# Mutating a nanobody against a Heyndrickxia oxidoreductase

The target was an NAD(P)H-dependent oxidoreductase from Heyndrickxia.

Target sequence: MSKVLVVKAHPFSEEYSRTMKVTNVFLKSYREHHPDDEIEEINLYDITIPEIDRDLLEAWNKLKQKVPFYSLSIEQQHKVTLFDSFTASFLEKDKVVIANPLWNLSVPTRLKAWIDTITVAGKTFKYTDQGSVGLVEGKKSTAHSIKRKCLQRQ

Starting nanobody, numbered sequentially along the chain: EVQLVESGGGVVQPGRSLRLSCAASGFPISYYAMHWVRQAPGKGLEWIGNINLLLTTKYNPSLKSLVTISRDDSTNTLYLQMNSLRAEDTAIYYCARGPLSENDTHFDFDSWGKGTLVTVSS

All structures and effects on binding were computed with a model, not measured.

## 1. L100T

In the nanobody's CDR3, L100 lay against target F69, Q77 and H78, and its backbone hydrogen-bonded to Y70. The L100T variant was a poorer predicted binder than the start. It could not be placed reliably; threonine was probably too short and polar to replace leucine here.

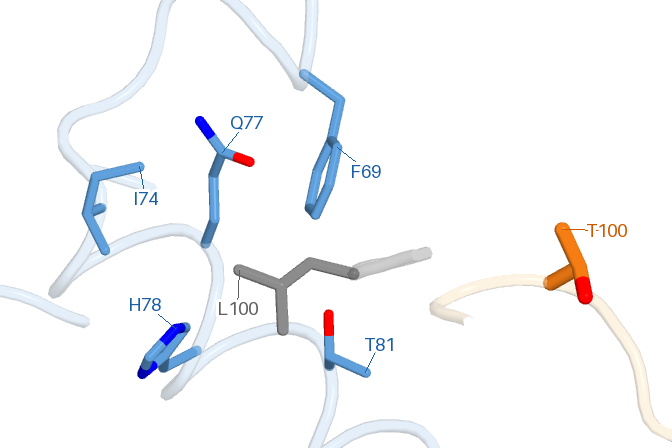
L100T laid onto the earlier pose, with the old side chain gray, the new one orange and target F69, Q77 and H78 blue. The close-ups each come from a single predicted structure, whose polar contacts are dashed; some don't hold up in repeat predictions, and the text doesn't count them.

## 2. Y32E

Y32E put a charge on a CDR1 position that had no stable target contact. The result was a poorer predicted binder, with no dependable pose. The contacts did not explain the loss.

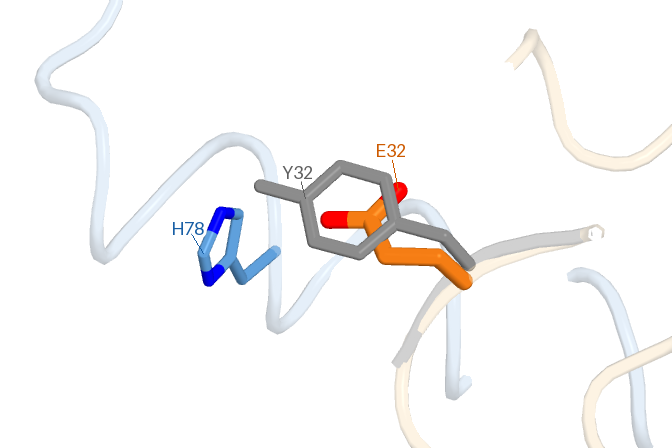
Y32E laid onto the earlier pose, near target H78.

## 3. L100I/S101W

This variant replaced L100, which touched target F69, Q77 and H78, and S101, whose backbone hydrogen-bonded to T81. It was a poorer predicted binder. Its placement was uncertain, and either isoleucine's branching or tryptophan's bulk could have disturbed the loop.

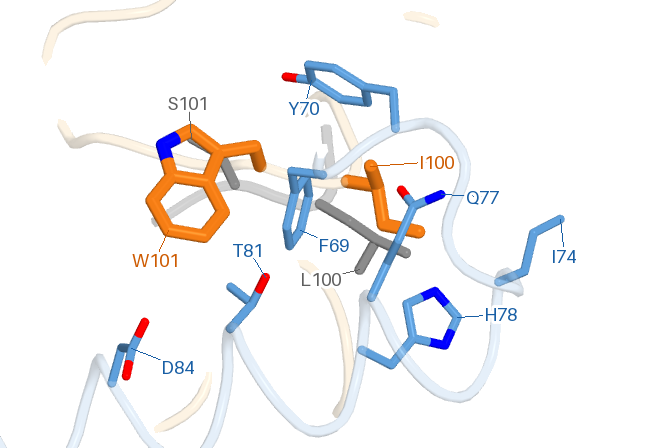
L100I/S101W beside target F69, Y70, H78 and T81.

## 4. S101G/F107D

S101 bonded to target T81 through its backbone, while F107, also in CDR3, made no lasting contact. S101G/F107D was a better predicted binder and became the incumbent. G101 only grazed T81 and D107 stayed out of contact, but binder P28 now met target H78. A more flexible or more polar loop may have helped, though neither mutation was tested alone.

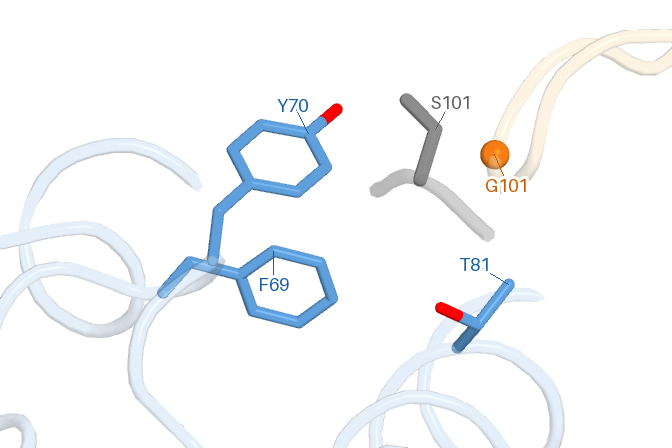
S101G near target F69, Y70 and T81.

## 5. L54S/G101S

Serines replaced L54 in CDR2, which rested on target F86, and G101, which brushed T81. The pair made a far poorer predicted binder than the incumbent. No reliable pose emerged. Losing leucine's hydrophobic contact was a plausible cause, although restoring S101 may have contributed.

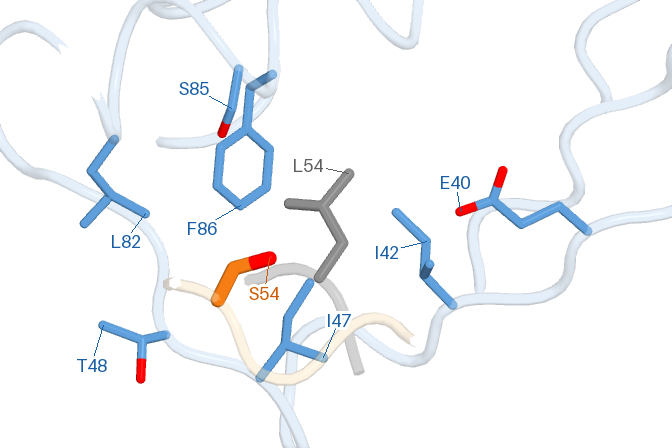
L54S among target I47, S85 and F86.

## 6. Y31F/L53I

Y31 in CDR1 touched target H78 and L82, and L53 in CDR2 touched T81 and L82. With Y31F/L53I, the nanobody was a poorer predicted binder. F31 met I74 and H78, I53 added S85, and the L100 backbone bonded to Y70. However, binder P28 and Y32 both lost target H78, including a hydrogen bond from Y32, which may have outweighed those gains.

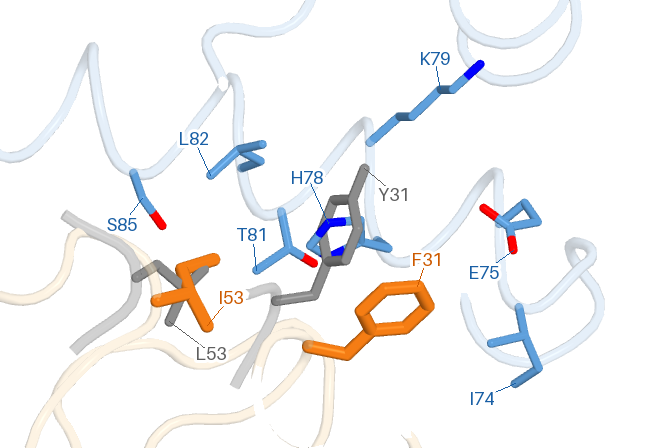
Y31F/L53I along target I74, H78, T81, L82 and S85.

## 7. L54V/L100E

Two leucines changed together: L54, against target F86, and L100, against F69, Q77, H78 and T81. This variant was a far poorer predicted binder and had no convincing pose. Shortening one hydrophobic anchor while charging the other probably undermined both patches.

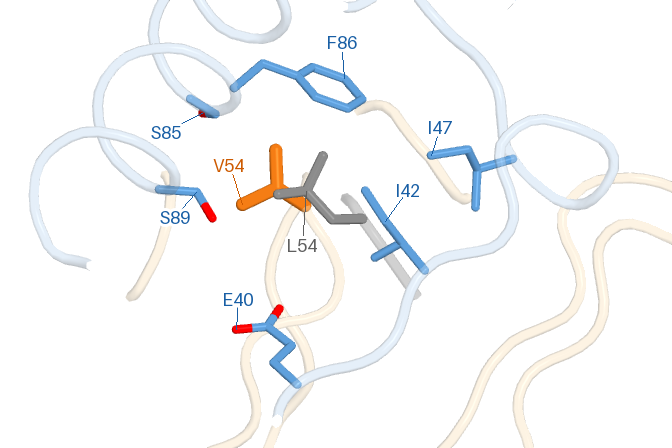
L54V near target I47, S85 and F86.

## 8. N103L

N103L made a CDR3 residue with no consistent target contact hydrophobic. A poorer predicted binder resulted. L103 merely skimmed target S85, and binder L53 lost target T81. In this pose, the leucine apparently buried too little surface to be useful.

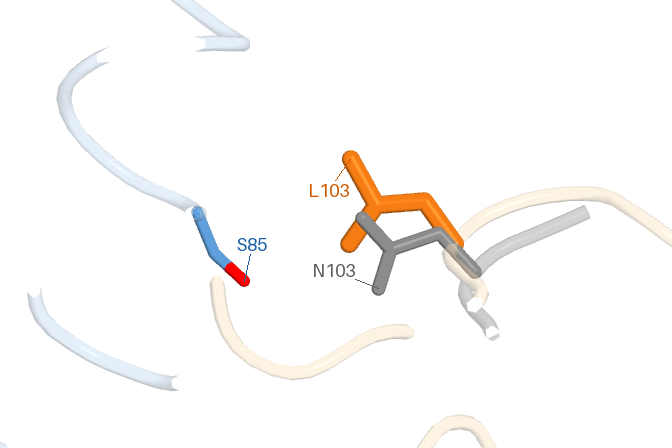
N103L beside target S85.

## 9. Y31I/L100K

Y31I removed the ring lying on target H78 and L82, while L100K altered the contact with F69, Q77, H78 and T81. Together they gave a far poorer predicted binder, whose position was unresolved. Burying lysine's charge was likely costly, and losing the ring may have added to it.

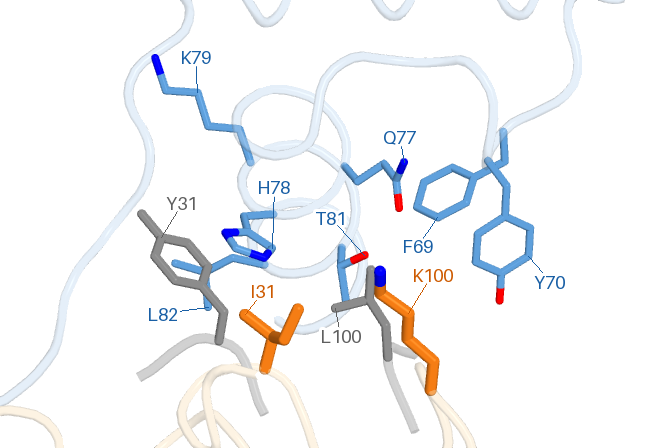
Y31I/L100K with target F69, Q77, H78 and L82.

## 10. L55E/L100N

L55 in CDR2 leaned on target loop residues D46 and I47, and L100 on F69, Q77, H78 and T81. L55E/L100N proved a poorer predicted binder. It adopted a different pose, with E55 disengaged and N100 hydrogen-bonded to the backbone of target T81. Repulsion from D46 and the loss of hydrophobic packing were both plausible causes.

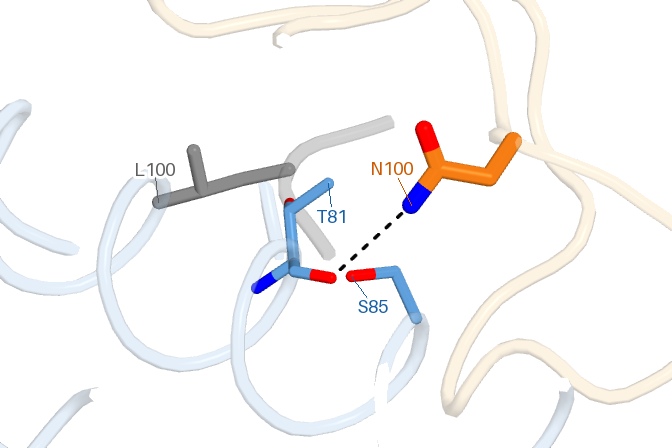
L100N near target T81 and S85, with the old binder laid onto the new pose.

## 11. Y31N/L54E

Polar residues replaced Y31, which contacted target H78 and L82, and L54, which contacted F86. The variant was a far poorer predicted binder. It lacked a trustworthy pose; glutamate presumably suited the nonpolar F86 poorly, and asparagine offered less packing surface than tyrosine.

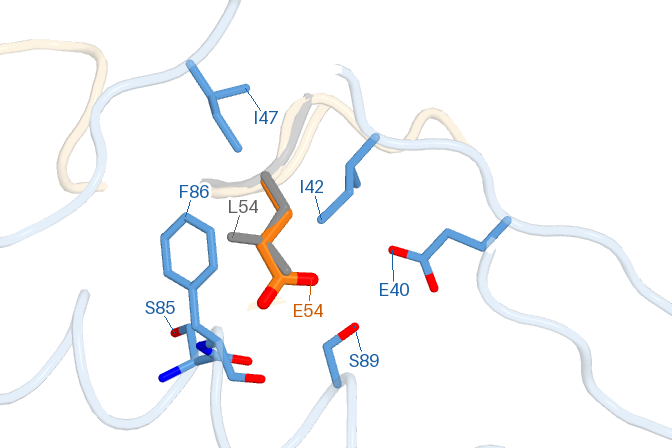
L54E laid onto the earlier pose, near target E40, I47 and F86.

## 12. G98N

G98N added a side chain at a CDR3 position without persistent target contact. This gave a better predicted binder, the new incumbent. N98 did not engage the target either, but the pose shifted, and the backbones of L100 and G101 hydrogen-bonded to target Y70 and T81, respectively. CDR1 gave up some contacts with target H78 and L82. The benefit seemed indirect, perhaps through the shape of CDR3.

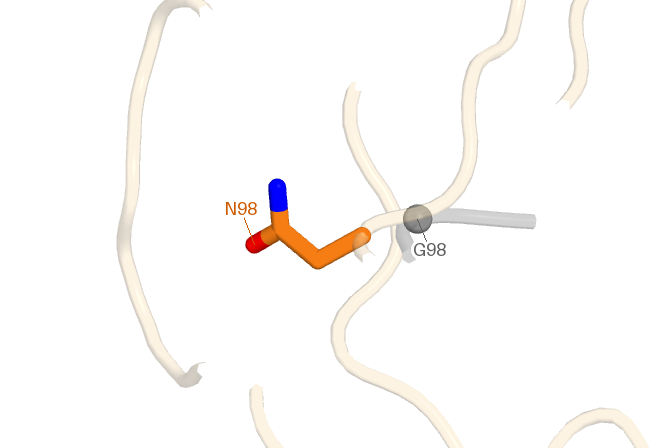
G98N, with no target residue close enough to draw.

## 13. Y31W/N103L

Y31 now touched target I74, E75 and H78 and hydrogen-bonded to E75, while N103 hydrogen-bonded to S85. Y31W/N103L was a better predicted binder and was carried forward. W31 settled on H78, and L103 spread across T81, D84 and S85. N103L alone had hurt in variant 8, so the shifted pose may have given leucine a surface to cover, or tryptophan may have supplied the gain.

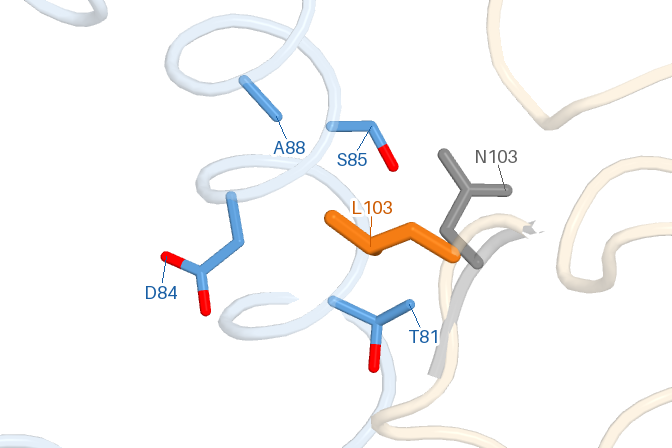
N103L with target T81, D84, S85 and A88.

## 14. L100S

L100S shortened the side chain nestled among target F69, I74, Q77, H78 and T81. Relative to the incumbent, it was a poorer predicted binder. S100 kept the backbone bond to Y70 and hydrogen-bonded to Q77, but packed only against Q77. The new polar bond apparently could not repay the lost hydrophobic contact.

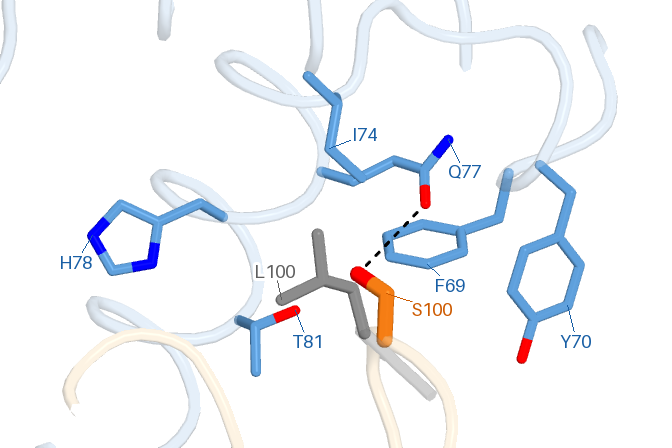
L100S among target F69, Y70, I74, Q77 and H78.

## 15. L53Y/L54W

Aromatic residues replaced L53, on target T81 and L82, and L54, on I47, S85 and F86. The outcome was a far poorer predicted binder. Y53 added S85 and W54 reached I42 and S89, but binder L55 lost target I47. The larger rings may have crowded CDR2 despite their wider reach.

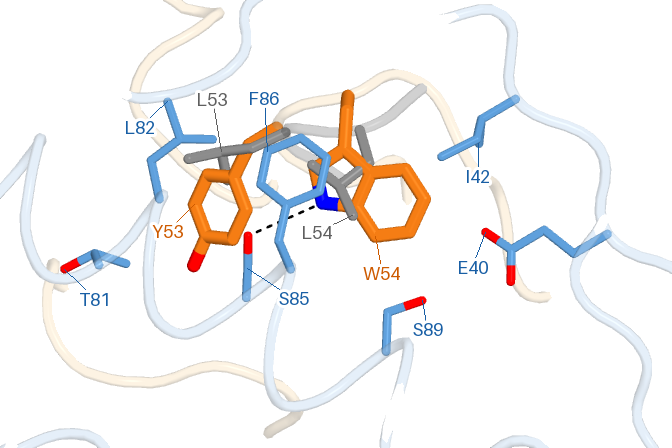
L53Y/L54W against target I42, L82, S85, F86 and S89.

## 16. L100P/L103N

L100 contacted target F69, I74, Q77, H78 and T81, and L103 covered T81, D84 and S85. Changing them to proline and asparagine produced a poorer predicted binder. P100 touched F69, Y70 and Q77 but lost I74, H78 and T81, while N103 engaged only S85, regaining its hydrogen bond. Reduced coverage of the helix was the likely cost.

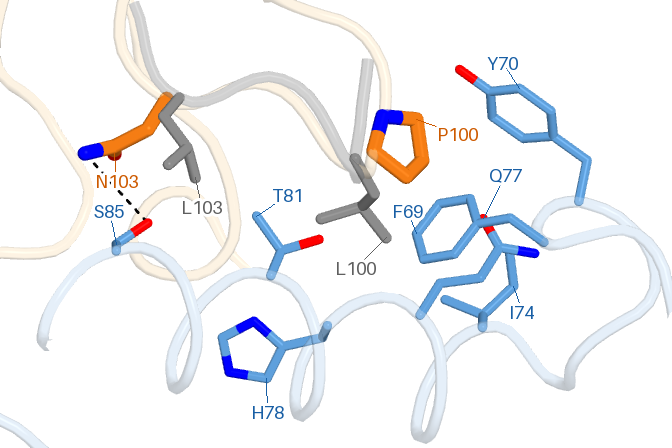
L100P/L103N near target F69, Y70, Q77 and S85.

## 17. L54W/L103H

L54W/L103H placed rings where leucines had met target I47, S85 and F86 (L54) and T81, D84 and S85 (L103). It was a far poorer predicted binder. W54 reached I42 and S89, and H103 hydrogen-bonded to S85. The pose shifted: binder S30 gained a bond to target T48, but L53 lost T81 and L82, and L100 lost F69. As in variant 15, tryptophan may have displaced its neighbors, though it was never tested alone.

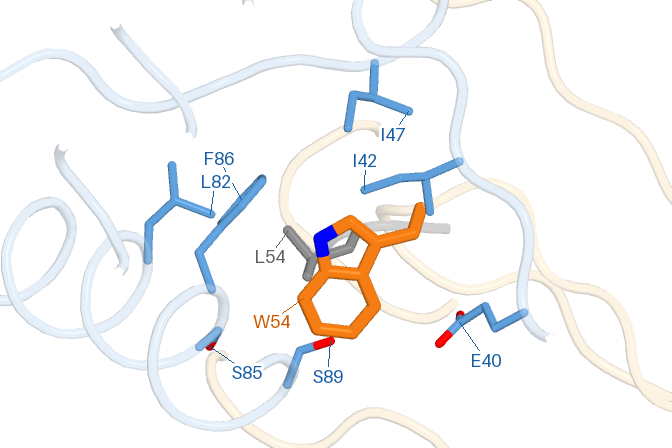
L54W among target I42, S85, F86 and S89.

## 18. W31L/T56H

W31 rested on target H78, and T56 in CDR2 touched and hydrogen-bonded to the strand residue E40. W31L/T56H yielded a far poorer predicted binder that could not be confidently positioned. Histidine may not have reproduced threonine's bonding geometry, and leucine offered H78 no aromatic face.

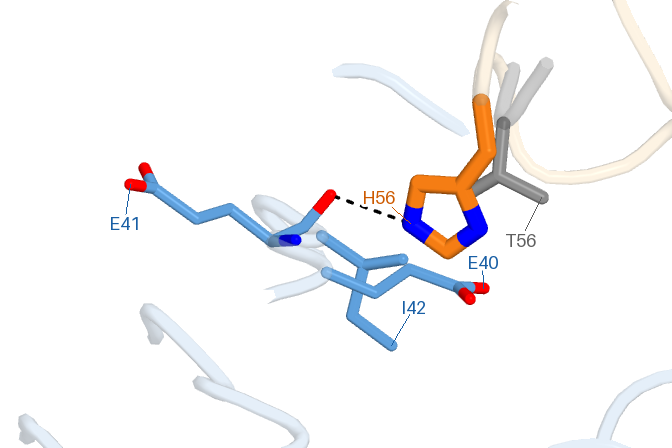
T56H beside target E40, E41 and I42.

## The resulting design

The best design was variant 13, carrying Y31W/G98N/S101G/N103L/F107D. It was a far better predicted binder than the start, with an interface modelled at moderate confidence.

Final sequence: EVQLVESGGGVVQPGRSLRLSCAASGFPISWYAMHWVRQAPGKGLEWIGNINLLLTTKYNPSLKSLVTISRDDSTNTLYLQMNSLRAEDTAIYYCARNPLGELDTHDDFDSWGKGTLVTVSS

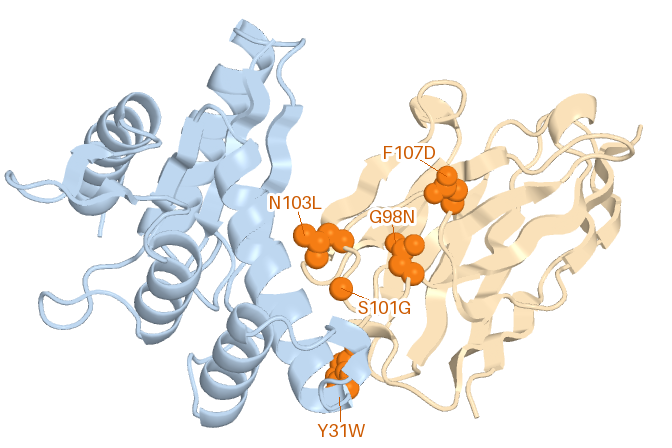
The final complex, with the target pale blue, the binder pale orange and side chains that differ from the start as orange spheres.

## What the predictions favored

The predictions favored medium-sized hydrophobic side chains along the target's helical face. The clearest case was binder L100, set among target F69, I74, Q77, H78 and T81: every variant that replaced it fared worse. In CDR2, leucines at 53, 54 and 55 covered target T81, L82, S85, F86 and I47, while T56 hydrogen-bonded to E40. An aromatic residue at binder position 31 suited target H78. These CDR1 and CDR2 preferences rested on paired mutations and were less certain.

In CDR3, the favored combination included N98 and G101, with backbone hydrogen bonds to target Y70 and T81. Binder L103 covered target T81, D84 and S85, but was part of an improvement only alongside N98 and W31. The predictions argued against small polar or charged replacements for the leucines at 54, 55 and 100, and against bulky rings at 53 and 54, even when those reached new target residues.